Engineer: A glycine, just past two prolines and an alanine, marks a loop of our target, a PDC sensor domain-containing protein from Brevibacillus. The binder is an antibody Fv, numbered sequentially along each chain.

The target sequence is MITSPPELLQSISQAWMEETDELEAVWLNQTNGDFLHSLPPAGIINAKRRPWFAGALQDELYISAPYVSAITKRPCVTISILLKDSDGTPQGILGTDIRCHMI

The starting design is VH: EVQLVESGGGLVQPGGSLRLSCAASGFTFSDYFIHWVRQAPGKGLEWVAVVSTYSGGTNYADSVKGRFTISADTSKNTAYLQMNSLRAEDTAVYYCSRGSIFGADSIDYWGQGTLVTVSS VL: DIQMTQSPSSLSASVGDRVTITCRASQDTYSYPAWYQQKPGKAPKLLIYSDDTLQSGVPSRFSGSRSGTDFTLTISSLQPEDFATYYCQQGDEYTYVFTFGQGTKVEIK

Structure prediction before any mutation:
């Protein structure tokens, strides 16, 4: 279980998004699907049924097909990864939305 | 204490316009989604619009798309609903409400509502 | 768009009765329903979110469950303060569209 202070998670995610133009969202889930952090705020409270959560938990990496975000109105992909401790035990899911603007 | 206070309701003729305000206090405004939900007299709840106070992104129910505009001003901790081309079926109590801290899909606080009447 | 079909539209029950209200989504959006209570002249109040999680301060006689796209609110032993209208609601993380059921009015017999 991830137990980082909320203020630290907010600071890190905000800095990352400010420095990476293509990064439109970043979030972190516990292995039960609960959101530990999301920037911007998530559209749901628990993600255990979402393909990006289940996919990362099963396969360690999930990459969506390109889609248009209903809230930002821009094309993006969702990428999520399984976070593991040094023993390989799942600790959480890190998710991102990456803007698709390259040609 | 979380508070959401709606204002700007009133009587307006069909085809008219009205702007609703939602003053928020008691929470970090930029961390939450703000919704407008309406309830016609004697009827059920109908979701109208949502805004991300972080990004300014919005979405709308099909029944109001193109006529209503939701916005947020983080410097004033206030959300707005600009309603244009009003119709009789827009008559309702309009609630300002807040999505929960980790998502927009549940609404944990509601204002008391402001009545909009669209009538000739 | 998702449609939420709620049943029954109204019911009459006595204090102490077990009450069950059902809501069906027209399609699976991989999101979770929420349940709200509304008393006359008041704004709605969140009862249950994420299928079965009680909002803080909500009595344990309220419970939620899911079977596929069918969602159920149960009041195990109806109390006088539970006479109200109940709404289900579902959001969709990908479309950011939110839909309420039509409501169920619970009245004292």

Analyst: Every structure and effect here is computed rather than measured, with outcomes resting on how a model rates the predicted interface. The starting design has no reliable placement on the target.

Engineer: True or false: VH G103->L with VL V97->I would boost affinity.

Analyst: False; predicted affinity goes down. Both mutations add hydrophobic bulk, in CDR-H3 and CDR-L3 respectively. Neither design docks convincingly, so contacts can't explain the drop. The start remains the running best.

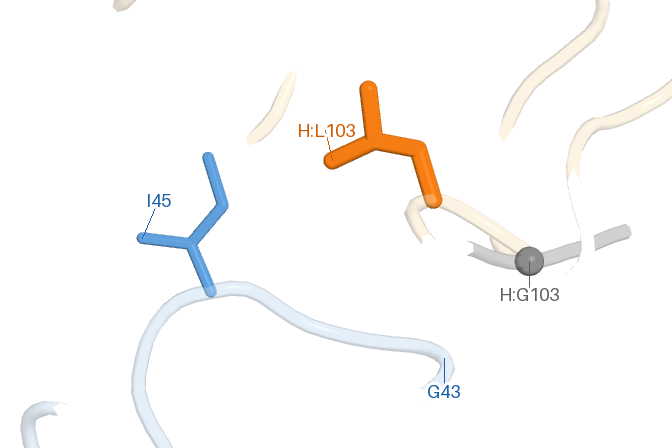
VH G103->L near target G43 and I45, with the old binder laid onto the new pose, the old residue gray, the new orange and the target blue. Here and below, any dashes link polar atoms that lie close in one sampled model; the description keeps to bonds found in a majority of the models.

Engineer: After VH Y32->M, does the antibody bind more or less avidly?

Analyst: Less avidly, the prediction suggests, so the tyrosine stays. A flexible thioether replaces an aromatic ring in CDR-H1, but the pose is still too uncertain to show why that hurts.

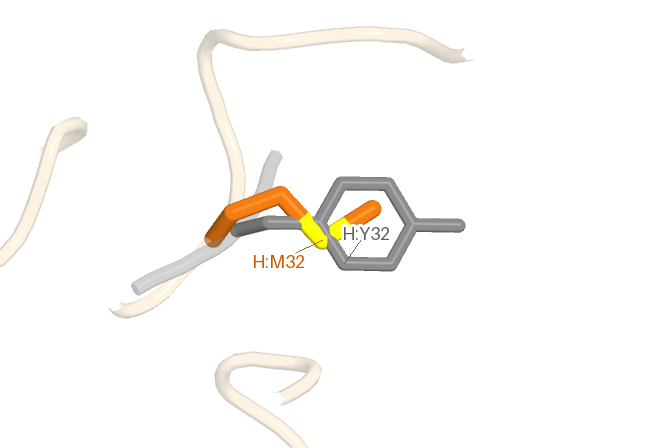
VH Y32->M, with the old binder laid onto the new pose and no target residue close enough to draw.

Engineer: Assess whether VL Y94->L/Y96->F damages binding.

Analyst: It doesn't; predicted binding improves, and this becomes the running best. A defined pose emerges, with CDR-L3 setting F96 against target G43 while its L94 grazes target A70 and K73. Shedding two hydroxyls may suit this largely nonpolar patch, though neither mutation can take the credit alone.

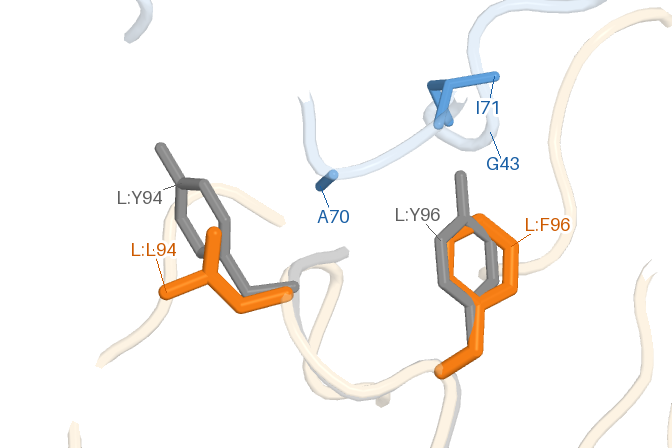
VL Y94->L/Y96->F near target G43, A70 and I71, with the old binder laid onto the new pose.

Engineer: True or false: VL Y49->D would raise affinity.

Analyst: False; computed affinity falls steeply. This framework tyrosine rests against target I45, and with aspartate the antibody loses its settled placement. A short, charged group is probably a poor cover for isoleucine. The tyrosine is kept.

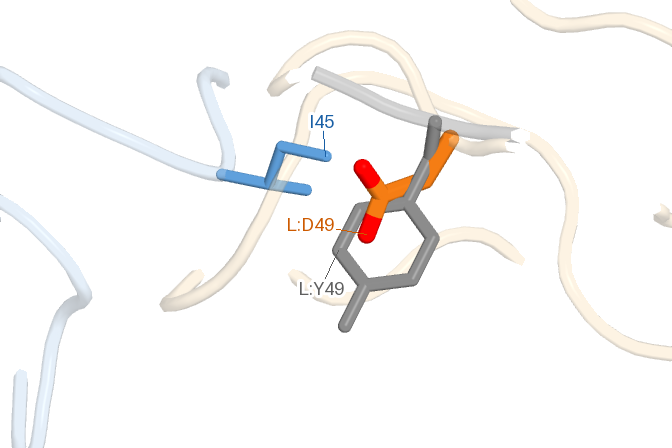
VL Y49->D near target I45, with the variant laid onto the earlier pose.

Engineer: With VH S100->A, is binding tighter or weaker?

Analyst: Weaker, as modelled, so serine stays. This CDR-H3 residue only brushes target I45, yet the alanine variant has no dependable pose. The hydroxyl may help shape the loop, since so faint a contact hardly explains the loss.

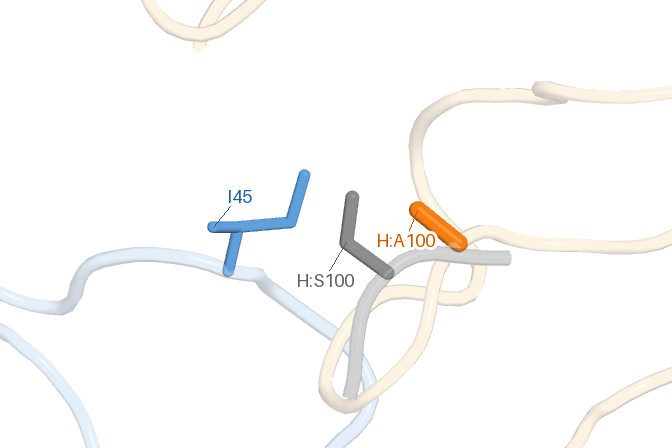
VH S100->A beside target I45.

Engineer: Assess whether VH I101->Y/F102->G harms binding.

Analyst: It does; predicted binding suffers badly, and the pair is dropped. In CDR-H3, I101 just reaches target I45, while F102 lies against target F35, L36, H37, S38 and P41 and makes backbone-to-backbone hydrogen bonds with A42 and G43. The variant no longer docks reliably. Removing the ring and loosening that backbone is the likelier cause, but the mutations aren't separated.

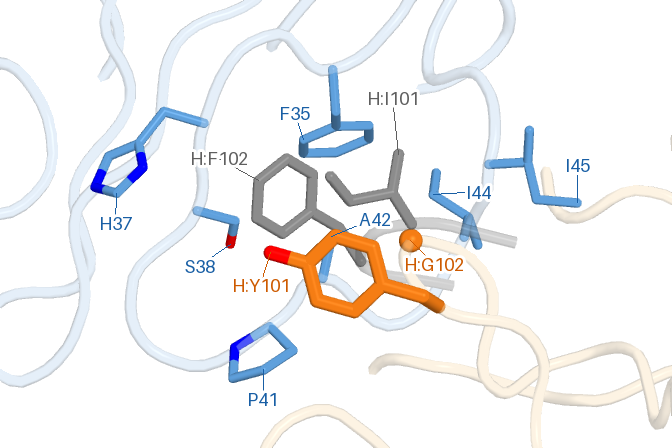
VH I101->Y/F102->G among target F35, H37, S38, P41, A42, I44 and I45.

Engineer: True or false: VL Y32->G would boost affinity.

Analyst: True, predicted affinity goes up, giving a new running best. The CDR-L1 tyrosine lies against target N46, K48 and R49 and hydrogen bonds to the R49 backbone, whereas glycine makes no lasting contact. Lost contacts don't explain a gain; perhaps removing the ring lets neighbouring loops settle better.

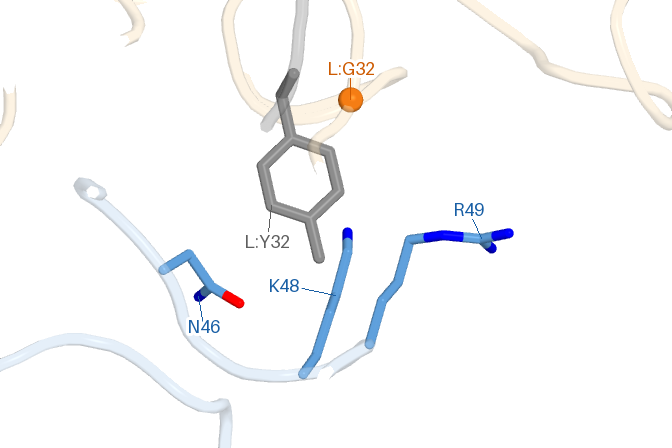
VL Y32->G beside target N46, K48 and R49.

Engineer: After VH S100->Y, does it bind more or less avidly?

Analyst: Far less avidly, by prediction, and serine is retained. Both side chains sit against target I45, but with tyrosine VH F102 loses target F35, and VL S50 loses a backbone hydrogen bond to target K48. The ring may be wedging the interface out of position.

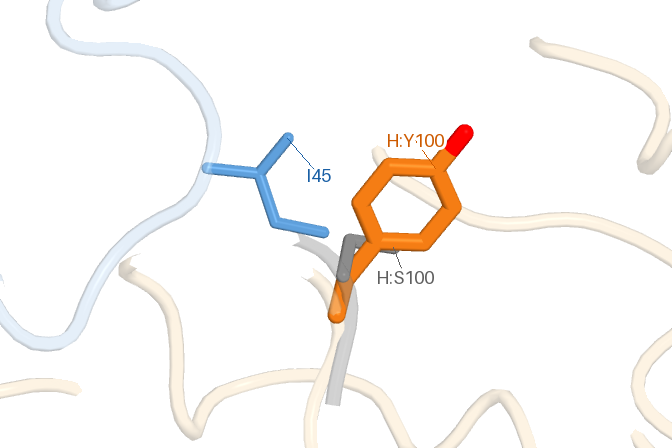
VH S100->Y beside target I45.

Engineer: Does VH Y54->H damage binding?

Analyst: It doesn't; modelled binding improves, and histidine joins the running best. Either ring in CDR-H2 covers target L39, P40 and P41. Elsewhere, VH F33 gains target I71, VH A104 gains target G43, and VH T58 forms a backbone hydrogen bond to target K73. Meanwhile VL S50 and D52 release target K48, and VL F96 leaves target G43. The smaller ring may let VH seat more closely.

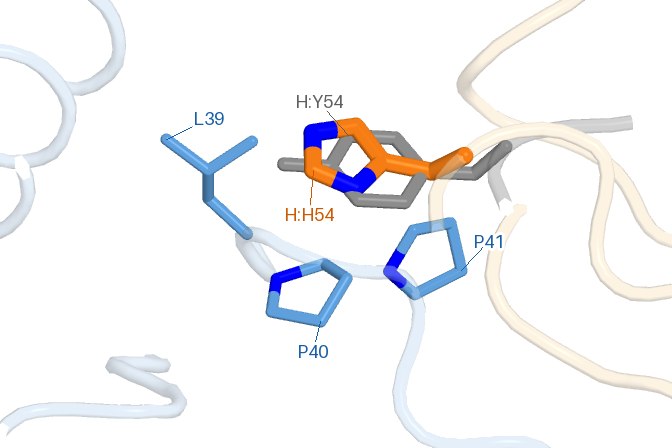
VH Y54->H beside target L39, P40 and P41.

Engineer: True or false: VH H54->R would increase affinity.

Analyst: True, computed affinity rises, and arginine is carried forward. It keeps the contacts with target L39, P40 and P41 and adds a hydrogen bond to Q14 on a target helix. VL D92 also gains a salt bridge with target R50. Arginine's long stem seems to replace the ring's packing while its polar tip reaches farther.

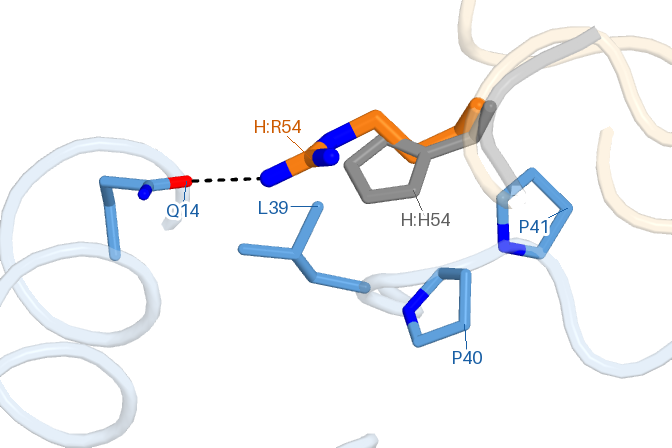
VH H54->R with target Q14, L39, P40 and P41.

Engineer: Does VH S52->D make binding more or less avid?

Analyst: Much less avid, as predicted, so serine stays. It skims target I71 from CDR-H2, while aspartate holds no stable contact, and VL Y30 loses its backbone hydrogen bond to target R50. Placing a charge beside a hydrophobic side chain is plausibly costly.

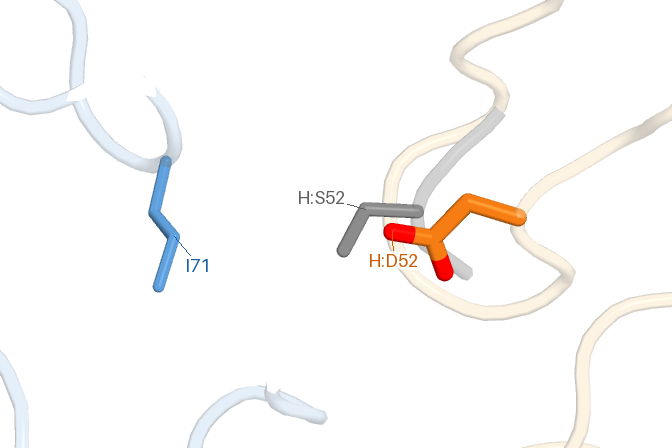
VH S52->D near target I71.

Engineer: Assess whether VH S100->Y damages binding in the present running best.

Analyst: It does; predicted binding again suffers heavily, and the mutation is discarded. Serine nestles against target I45, and this time tyrosine leaves no trustworthy pose. Since alanine also loses, the position seems to need both small size and a polar group.

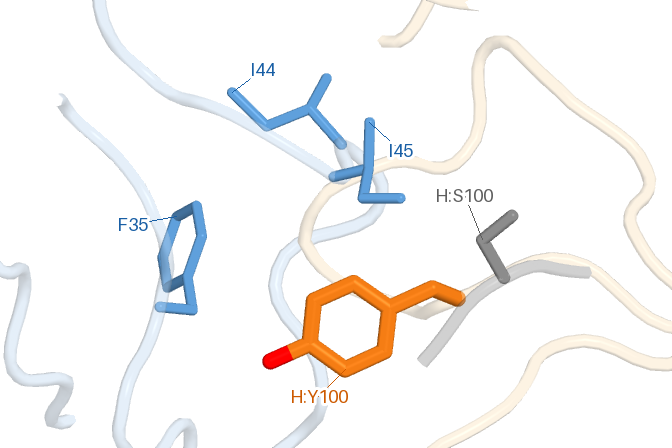
VH S100->Y near target F35, I44 and I45, with the variant laid onto the earlier pose.

Engineer: True or false: VH G99->S/G103->L would boost affinity.

Analyst: False; expected affinity drops sharply, so both CDR-H3 glycines remain. VH G99 has no regular target contact, while VH G103 lightly meets target G43, I44 and I45. The variant can't be placed with confidence. Added side chains could crowd the target loop or restrict the bends that glycine allows.

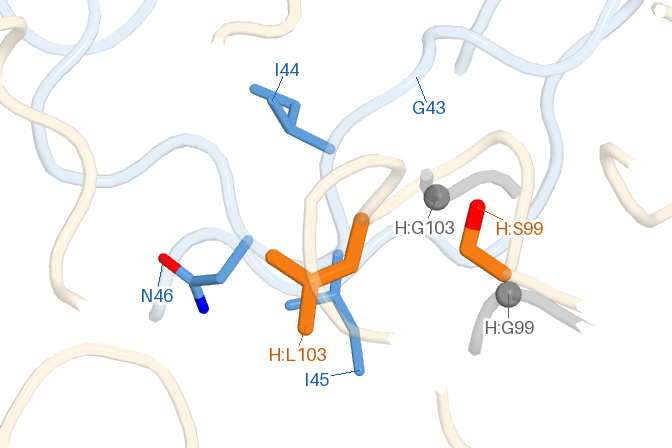
VH G99->S/G103->L near target G43, I44, I45 and N46, with the variant laid onto the earlier pose.

Engineer: After VL T53->N/V97->I, is binding stronger or weaker?

Analyst: Weaker in the model, leaving the running best unchanged. Neither position, in CDR-L2 and CDR-L3 respectively, steadily touches the target before or after. VL D92 loses its salt bridge with target R50, suggesting an indirect effect of one or both mutations.

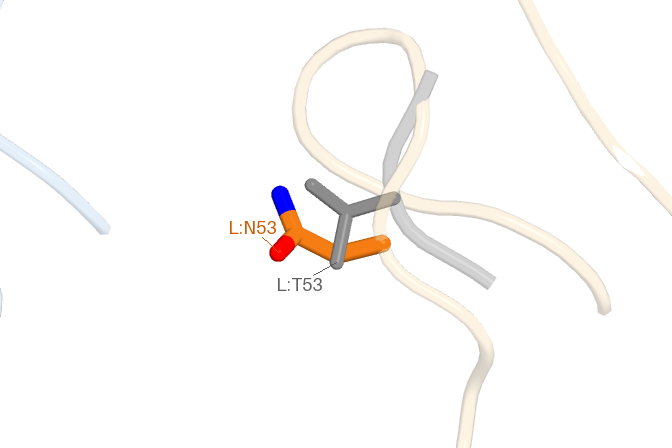
VL T53->N, with no target residue close enough to draw.

Engineer: Assess whether VL F96->W impairs binding.

Analyst: It does; computed binding suffers greatly, and phenylalanine stays. It now sits against target A70 and I71, whereas tryptophan only grazes target G43 and I71. VL Y30 gains packing against target R50, and VL S50 and D52 regain target K48. However, VH F33 loses target I71, VH A104 loses target G43, and VL D92 loses its salt bridge. The larger ring probably shifts the whole fit.

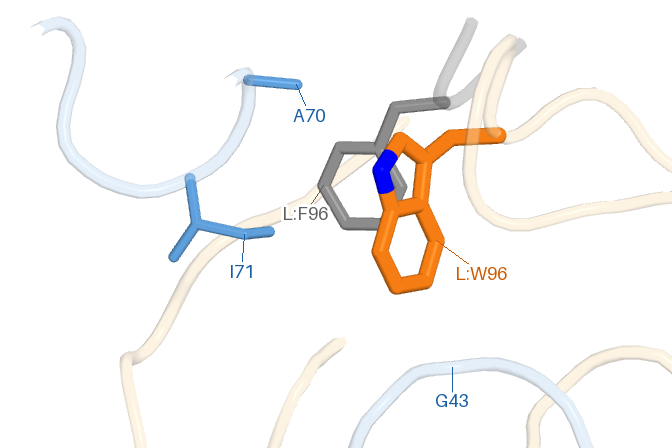
VL F96->W near target G43, A70 and I71.

Engineer: True or false: VH G103->L alone would raise affinity.

Analyst: False; predicted affinity falls a long way, so glycine is kept. Its light contacts with target G43, I44 and I45 disappear with leucine, and the antibody adopts a different pose. This fits both earlier variants containing that leucine: there seems to be no room for its bulk.

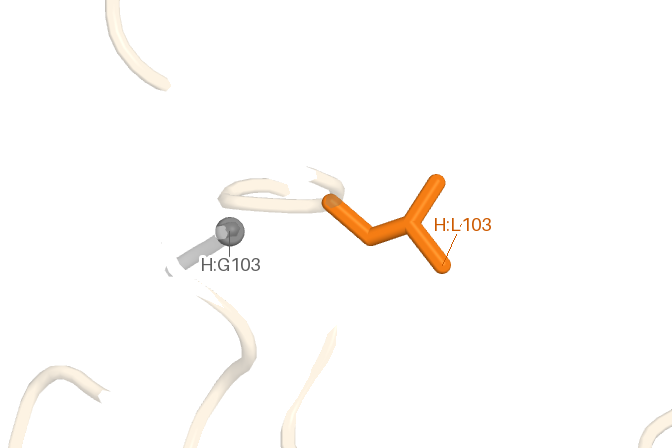
VH G103->L, with the old binder laid onto the new pose and no target residue near enough to draw.

Engineer: After VL L94->Y/F96->Y, does it bind more or less avidly?

Analyst: Far less avidly, the model suggests. VL L94 leans on target R50 and VL F96 on target A70 and I71, and restoring the tyrosines leaves no reliable pose. Extra bulk at VL 94 or a buried hydroxyl at VL 96 could be responsible.

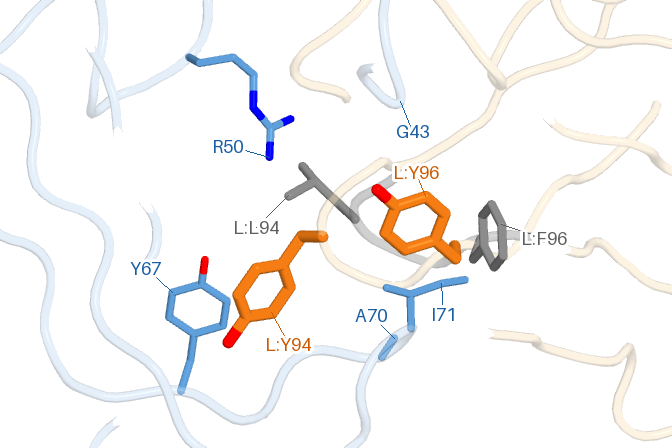
VL L94->Y/F96->Y with target G43, R50, Y67, A70 and I71.

Engineer: Which design is best overall?

Analyst: The one carrying VH Y54->R and VL Y32->G/Y94->L/Y96->F. Its predicted binding is far better than the start's, with moderate confidence in the interface.

Its sequence is VH: EVQLVESGGGLVQPGGSLRLSCAASGFTFSDYFIHWVRQAPGKGLEWVAVVSTRSGGTNYADSVKGRFTISADTSKNTAYLQMNSLRAEDTAVYYCSRGSIFGADSIDYWGQGTLVTVSS VL: DIQMTQSPSSLSASVGDRVTITCRASQDTYSGPAWYQQKPGKAPKLLIYSDDTLQSGVPSRFSGSRSGTDFTLTISSLQPEDFATYYCQQGDELTFVFTFGQGTKVEIK

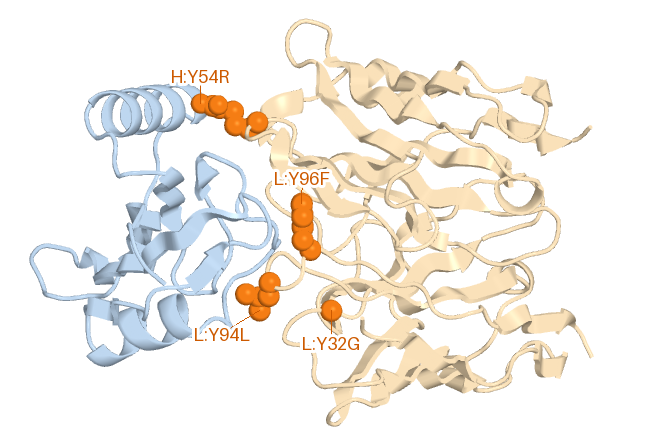
The whole final complex, with the target pale blue, the binder pale orange and side chains that differ from the start as orange spheres.

Engineer: What does this target want from a binder?

Analyst: The predictions favor a close fit around the target loop from P40 to I45. VH F102 supplies an aromatic ring, and VH F102, A104 and D105 hydrogen bond to that loop's backbone. Nearby, they favor serine at VH 100 and glycine at VH 103. Aromatics cover the hydrophobic spots, with VL Y49 on target I45, and VH F33 and VL F96 on target I71.

Around that core, they favor arginine at VH 54, spanning the target's prolines to reach Q14, leucine at VL 94 paired with phenylalanine at VL 96, and glycine over tyrosine at VL 32. Acidic side chains meet the target's arginines, VL D51 at R49 and VL D92 and E93 at R50.

They disfavor aspartate at VL 49 or VH 52, bulk at VH 100 or 103, tryptophan at VL 96, and tyrosines together at VL 94 and 96.